The target is a bacterial uridine/cytidine kinase.

Target sequence: MPLLIGIAGGSASGKTTLAHGLVHELGPERVLWLLQDSYYRELGGLTLEQRALHNFDHPDAFETPLLCRHLDELLAGGEVVVPEYDYTTHLRKHTGVRCQAREFILLDGILVLHEPELRARMGLKVYMDSEPRICLQRRIDRDTVYRARTEEEVIRQFTTQVEPMYRQYVEPSKQYADIVIADGTTKEKAVQDVLRRLSQ

Starting nanobody, numbered sequentially rather than by an antibody scheme: QVQLQESGGGLVQAGGSLRLSCAASGTISNIQISGWYRQAPGKQREWVAGIDREGDIDYADFVKGRFTISRDNAKNTVFLQMNSLKPEDTAVYYCNRHRAGLTLDNSPWGKGTQVTVSS

The two are predicted to dock like this:
Amino acid sequence: MPLLIGIAGGSASGKTTLAHGLVHELGPERVLWLLQDSYYRELGGLTLEQRALHNFDHPDAFETPLLCRHLDELLAGGEVVVPEYDYTTHLRKHTGVRCQAREFILLDGILVLHEPELRARMGLKVYMDSEPRICLQRRIDRDTVYRARTEEEVIRQFTTQVEPMYRQYVEPSKQYADIVIADGTTKEKAVQDVLRRLSQ
Amino acid sequence: QVQLQESGGGLVQAGGSLRLSCAASGTISNIQISGWYRQAPGKQREWVAGIDREGDIDYADFVKGRFTISRDNAKNTVFLQMNSLKPEDTAVYYCNRHRAGLTLDNSPWGKGTQVTVSS
Repeated sequence: MPLLIGIAGGSASGKTTLAHGLVHELGPERVLWLLQDSYYRELGGLTLEQRALHNFDHPDAFETPLLCRHLDELLAGGEVVVPEYDYTTHLRKHTGVRCQAREFILLDGILVLHEPELRARMGLKVYMDSEPRICLQRRIDRDTVYRARTEEEVIRQFTTQVEPMYRQYVEPSKQYADIVIADGTTKEKAVQDVLRRLSQ
Repeated sequence: QVQLQESGGGLVQAGGSLRLSCAASGTISNIQISGWYRQAPGKQREWVAGIDREGDIDYADFVKGRFTISRDNAKNTVFLQMNSLKPEDTAVYYCNRHRAGLTLDNSPWGKGTQVTVSS
């Protein structure tokens, strides 16, 4: 029977690192890794400029009922077609990815623990607890060197969308976690903490 | 199907640098993480570095401070800048684009590029 593991936390909090470690330790063929962001709502009635101003860090940005239906099918051992999302146009593509259930399903997203319907389907709830100001500095250092974005653009998005949504919706969802991974925890220790809980 | 092609490998003396590239033949949607892996003879493939769809980056401890991952979305290319190379970095380096909904093994992989670091 498939087991759903939810991994939440702010951007740059180490969710990717934990998920990668789990894929390798559980066995790459045994793990299906899903993104909450694959389930952004369709915005096809809006212009590109309007879509670019949309707050994708708000809980309403996600088509959660669809994600829940897909998780129900996967937890029953079935198959779904996961939506494909184009981050440059902010539109759902017409194609999807055919996904088969695996023994482990990792659901990765900043707001996966915020939604009670998603939590109800999880066998384990993990929260990556990093301060968003620390994560912002990591992002500035990286994005200004490697991505042709200005520091001003990175800071403006953080202050107007990312941090407010983090404080209002992401950070409070920590209360629902079975495991809270503190900032500074090594990848190896974080993975072992999760594996220990899976064996119980 | 989208194909991945690594380039930039070769022979270098210890302390030297190499820059690997991984070009995709087309756009790949729903990528969780674009990553670099390596495999030395007789050893298991090990993760080196990754950059996710939001641009968040992480490194294996054994390369932290020496290697830098980056990407150019317009060219569908991911890079690995490798500085201060050591003989133990000798391996075949592979790139991967782990797609949502696929297992790691069923996601696209490149064919690999050899990196050899002489002492």

Every structure and binding outcome here comes from prediction, and none has been measured.

## Two aliphatic side chains

What does I33→A + L104→P do to the starting nanobody? Predicted affinity decreases sharply. In the parent, CDR1's I33 rests against target T16, H20 and W33, and CDR3's L104 against target V23 and P28. The variant cannot be placed reliably. Lost hydrophobic contact is a plausible cause, though either change could be responsible.

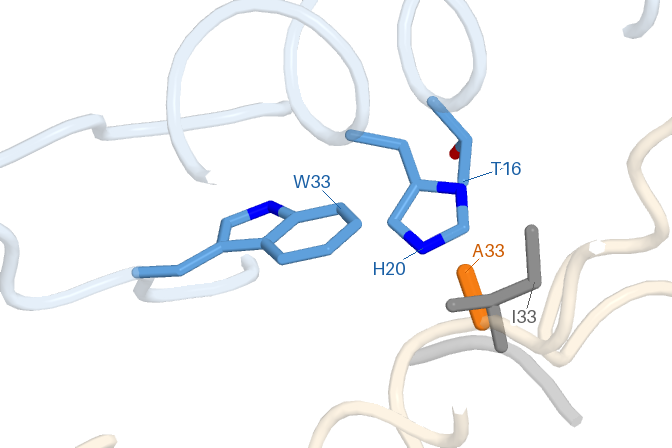
I33→A beside target T16, H20 and W33, with the old side chain gray, the new one orange and target residues blue. Throughout, dashed lines are the polar contacts of just the one model drawn; the text follows the consensus of the predictions, so the two can differ.

## A change in each loop

How does N30→S + E54→R + D105→N fare? It is predicted to bind more tightly and becomes the parent. The pose shifts, and CDR2's R54 trades the glutamate's bonds to target S11 and R139 for salt bridges to target D37 and D57 and a hydrogen bond to Y40. N105 removes a negative charge beside target E29, while S30 gives up hydrogen bonds to the target backbone. Better charge matching probably helps, but no change is tested alone.

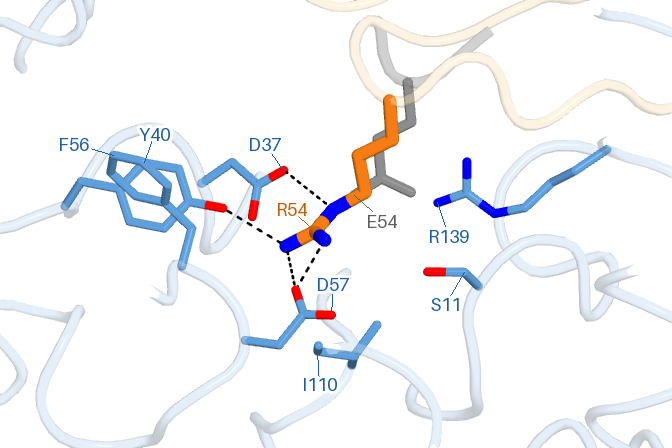
E54→R among target S11, D37, Y40, D57 and R139.

## Positions 54 and 105

What follows from R54→Q + N105→E? The variant is inferior by the score, so the parent stays. Neutral Q54 loses the salt bridges and only grazes target Y40. E105 leaves target E29 and just brushes P28. Both observations fit a preference for complementing the target's acids.

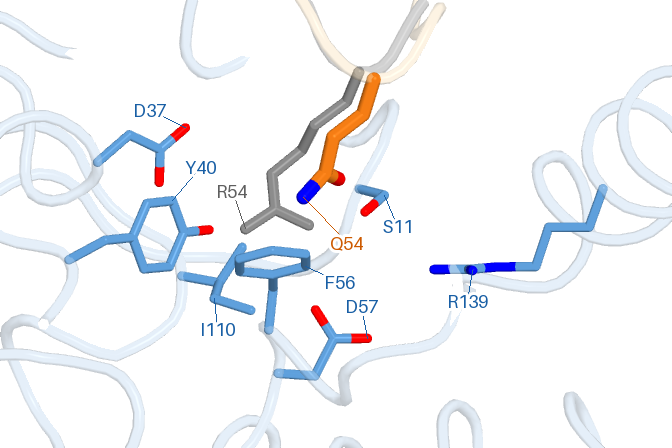
R54→Q near target D37, Y40 and D57.

## Positions 29, 55 and 102

And S29→K + G55→W + L102→Q? This is computed to be strongly unfavorable. Binder S29 had hydrogen-bonded to target D86 and the Y87 backbone, whereas K29 merely lies against E84. Polar Q102 loses the leucine's backbone bond and close fit to target W33. W55 keeps the backbone bond to target R142 and adds contact with Y146 and R147, but that extra surface does not rescue the combination.

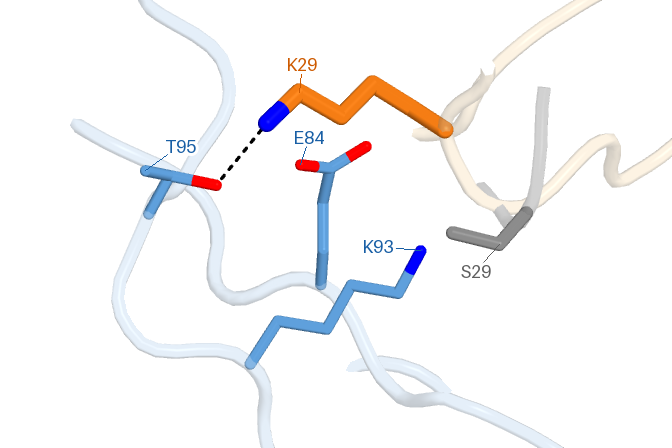
S29→K near target E84, K93 and T95, with the old binder laid onto the new pose.

## Two charges in CDR2

Where does R54→F + D58→K lead? The variant is predicted to bind far more weakly. No dependable pose emerges, so the new contacts are unknown. Phenylalanine cannot reproduce the arginine's salt bridges, and lysine reverses the charge of a residue that hydrogen-bonded to target T17. Either might be costly.

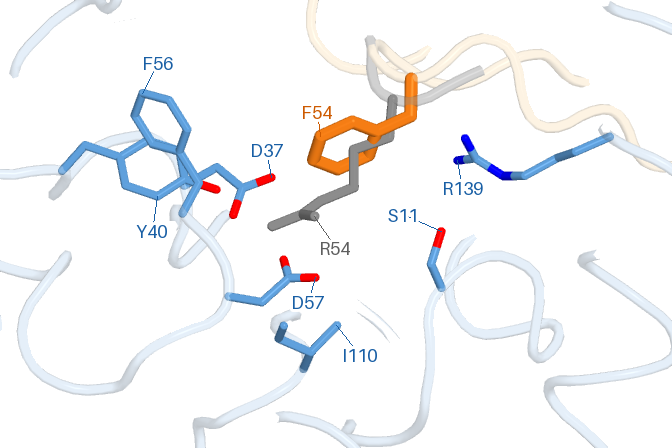
R54→F beside target D37, Y40 and D57.

## A serine and two arginines

What about S29→I + R53→P + R54→S? Predicted affinity decreases steeply. Both binder arginines had paired with target D37 and bonded to Y40. Now P53 lies against target L35 and Y87, and S54 makes a backbone bond to R147. I29 exchanges the serine's bonds for a backbone bond to target K93. Leaving the acidic patch unpartnered probably contributes.

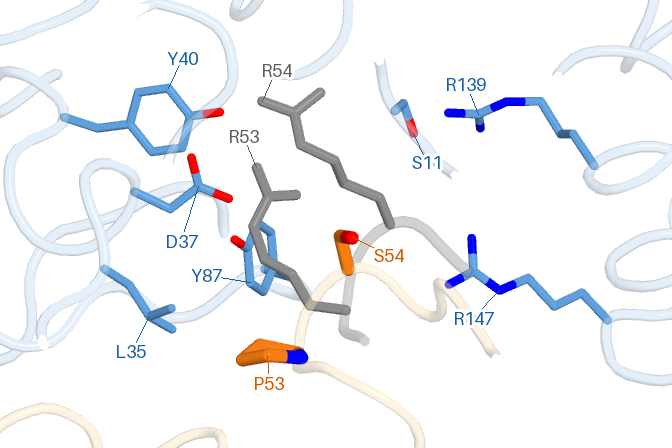
R53→P + R54→S among target L35, D37, Y40, Y87 and R147.

## Positions 29, 32 and 51

How does S29→I + Q32→R + I51→W compare? It is predicted to bind more weakly than the parent. I29, lacking a hydroxyl, only skims target D86. R32 keeps contact with target Y87 but loses the glutamine's hydrogen bonds to it and to S38. Position 51 had no steady contact, and tryptophan there scarcely reaches target Y146. The added bulk seems poor compensation for the lost polar bonds.

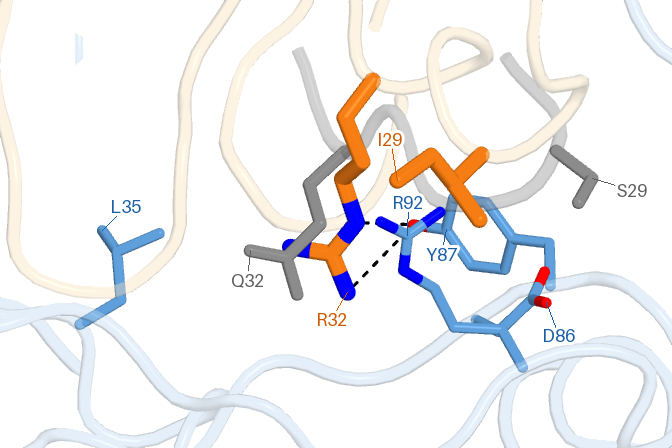
S29→I + Q32→R near target L35, D86 and Y87, with the old binder laid onto the new pose.

## Positions 30, 32 and 53

What comes of S30→N + Q32→K + R53→I? The combination is computed to be unfavorable. N30 sits against target E84 as the serine did. K32 lies along target W33 and L35 without the glutamine's hydrogen bonds, and I53 retains contact with target Y87 but releases D37 and Y40. Binder S29 loses its bonds too, so the cost may be spread over several polar contacts.

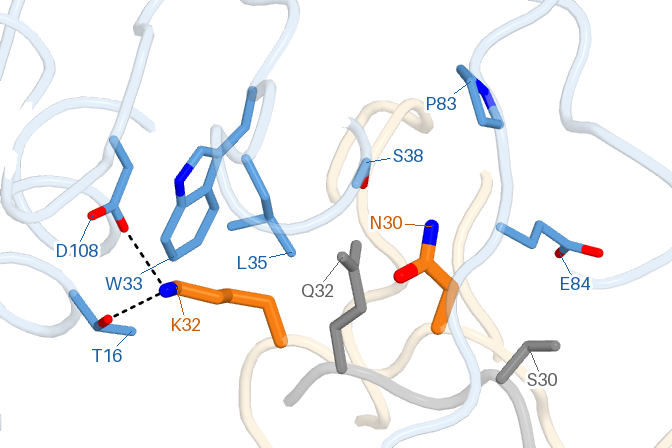
S30→N + Q32→K among target W33, L35, S38 and E84.

## Positions 30, 51 and 101

What is the effect of S30→N + I51→L + G101→Y? Predicted affinity is about the same, and the parent is kept. N30 gains a hydrogen bond to target E84, and L51, like the isoleucine, finds no steady partner. G101 had lightly brushed the target strands around W33, and tyrosine only grazes W33 itself. These positions appear to tolerate the changes.

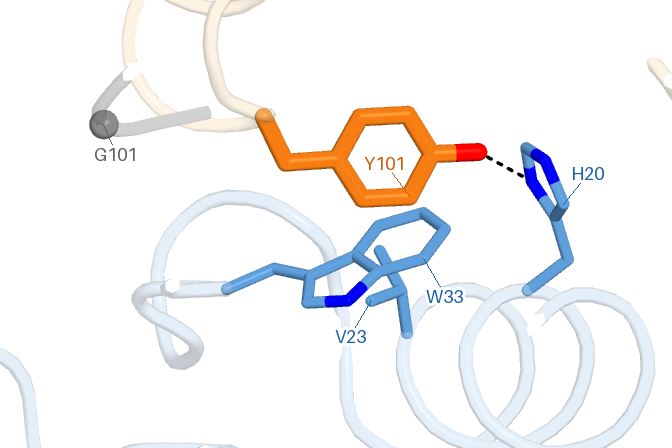
G101→Y near target H20, V23 and W33, with the old binder laid onto the new pose.

## Positions 28, 53 and 58

How about I28→Y + R53→H + D58→E? This variant is superior by the score and becomes the parent. E58 keeps the aspartate's bond to target T17 and also reaches the backbone from G14 to T17, where amide groups can suit a carboxylate. H53 replaces the salt bridge to target D37 with a hydrogen bond, so arginine is not essential here. Y28 lightly meets target Y85 and K93, where isoleucine had no steady contact. Binder I31 settles against target D37 and Y85, while binder Q32 loses its hydrogen bonds. The credit cannot be divided among the changes.

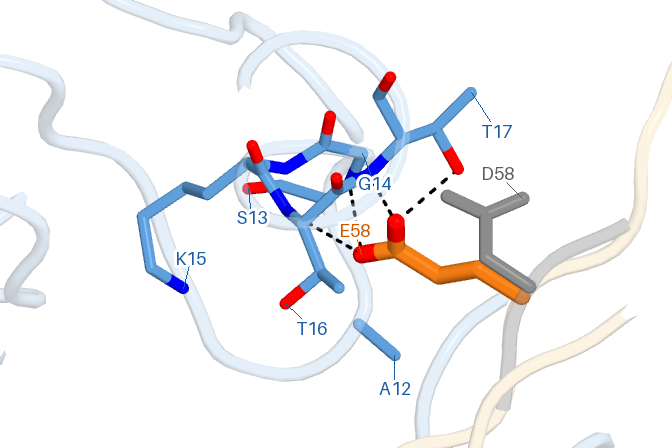
D58→E beside target G14, K15, T16 and T17.

## Positions 58 and 100

Now what does E58→N + A100→P do? Predicted affinity increases, and both changes are carried forward. N58 keeps the hydrogen bond to target T17 but drops the glutamate's backbone bonds, which are evidently dispensable in this combination. P100 touches target L35 just as alanine did. Proline may stiffen CDR3 usefully, but the contacts do not explain the gain.

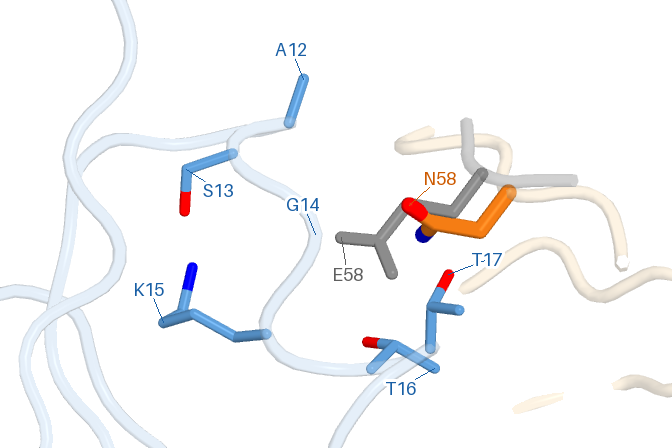
E58→N beside target G14, K15, T16 and T17.

## Positions 29, 54 and 103

What happens with S29→I + R54→S + T103→H? The variant is far inferior by the score. The pose shifts, and I29 loses the serine's hold on target E84 and the Y85 backbone. S54 again trades the bonds to target D37, D57 and Y40 for a backbone bond to R147. H103 loses the threonine's contact with target R102. The first two changes echo earlier losses, though neither is isolated.

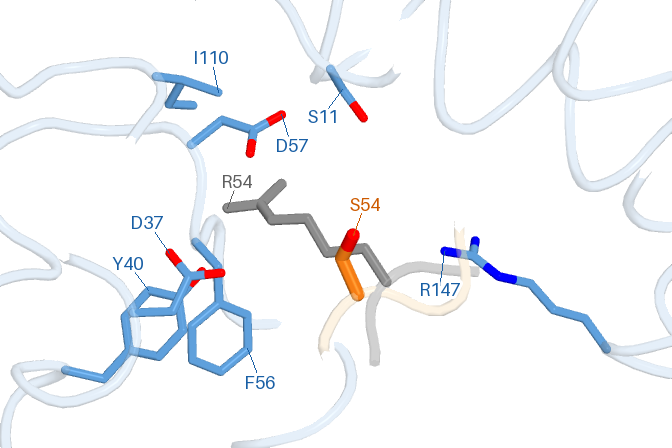
R54→S among target D37, Y40, D57 and R147.

## An isomer and a glycine

How does the nanobody take I33→L + G55→Q? It is predicted to bind much more weakly. L33 still meets target W33 and L35 but misses T16. Q55 loses the glycine's backbone bond to target R142 and only skirts R139, D143 and R149. Binder Y28 and S29 also lose contacts, suggesting that local differences in shape carry across the interface.

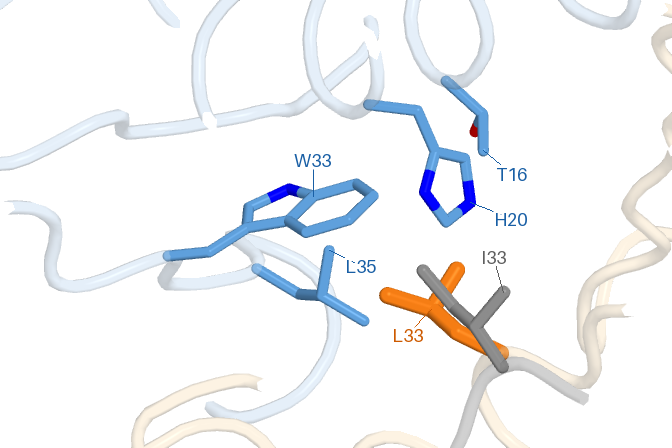
I33→L among target T16, H20, W33 and L35.

## Two phenylalanines

What does Y28→F + I31→F bring? The pair is computed to be highly unfavorable. F28 loses the parent's backbone bond to target K93 and has only glancing contact with Y87. F31 keeps the isoleucine's contacts with target D37, Y40 and Y85 and adds Y87, but binder S29 and S30 lose contacts. The larger ring may push CDR1 out of place.

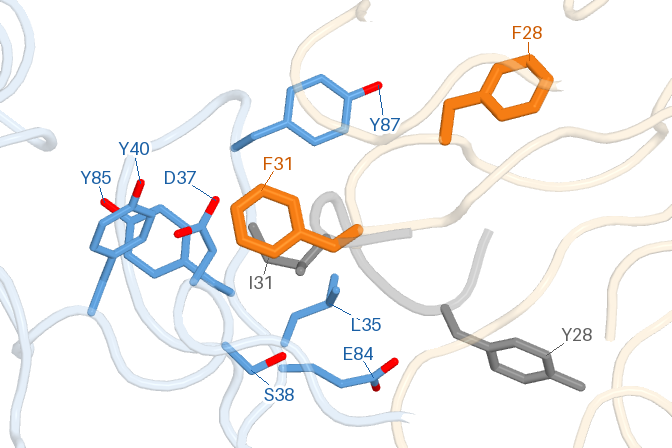
Y28→F + I31→F near target D37, Y40, Y85 and Y87.

## Positions 28, 56 and 98

And Y28→D + D56→W + H98→I? Predicted affinity decreases greatly. The pose shifts, and D28 retains only a faint touch on target K93. W56 lies against target S11, A12, R139 and V162, but forfeits the aspartate's hydrogen bonds to S11 and A12 and its salt bridge to R142. I98 stays against target W33 without bonding to its backbone. Hydrophobic contact seems an inadequate substitute for these polar links.

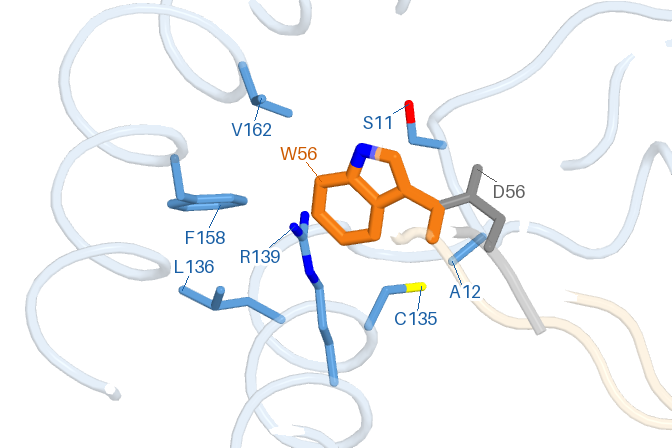
D56→W among target S11, A12, R139 and V162.

## What the target wants

The best design is the variant that introduced E58→N + A100→P. It is far superior to the start by the score, has a confidently modelled interface, and carries I28→Y + N30→S + R53→H + E54→R + D58→N + A100→P + D105→N.

Its sequence: QVQLQESGGGLVQAGGSLRLSCAASGTYSSIQISGWYRQAPGKQREWVAGIDHRGDINYADFVKGRFTISRDNAKNTVFLQMNSLKPEDTAVYYCNRHRPGLTLNNSPWGKGTQVTVSS

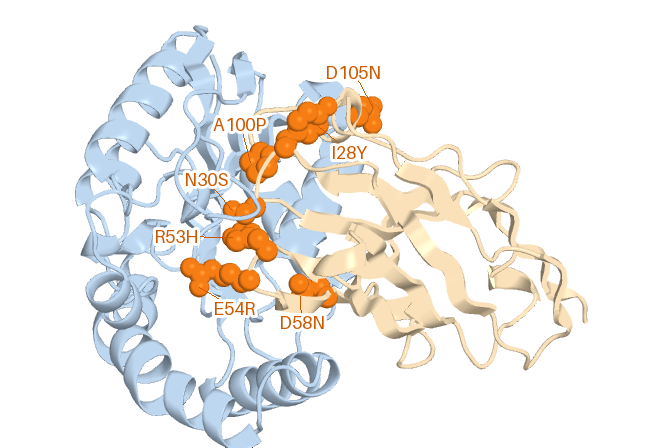
The final complex, with the target pale blue, the binder pale orange and the side chains that differ from the start as orange spheres.

The predictions favor a CDR2 that matches the target's charges: arginine at binder position 54 for target D37 and D57, and aspartate at 56 for target R142. They also favor hydrogen-bonding side chains at 53 and 58, facing target D37 and T17, with glycine between them at 55.

In CDR1, they favor tyrosine at 28, a small serine at 29 beside target E84 and Y85, and isoleucines at 31 and 33, the latter fitting target T16, W33 and L35. In CDR3, H98 bonds to the target W33 backbone, R99 pairs with target E84, and P100, L102 and L104 cover target L35, V97 and V23. Neutral N105 suits target E29.

Because the changes came in groups, these preferences are inferences. The predictions argue against removing the charge at 54 or 56, enlarging 29, 31 or 55, reshaping 33, and placing an acid at 105.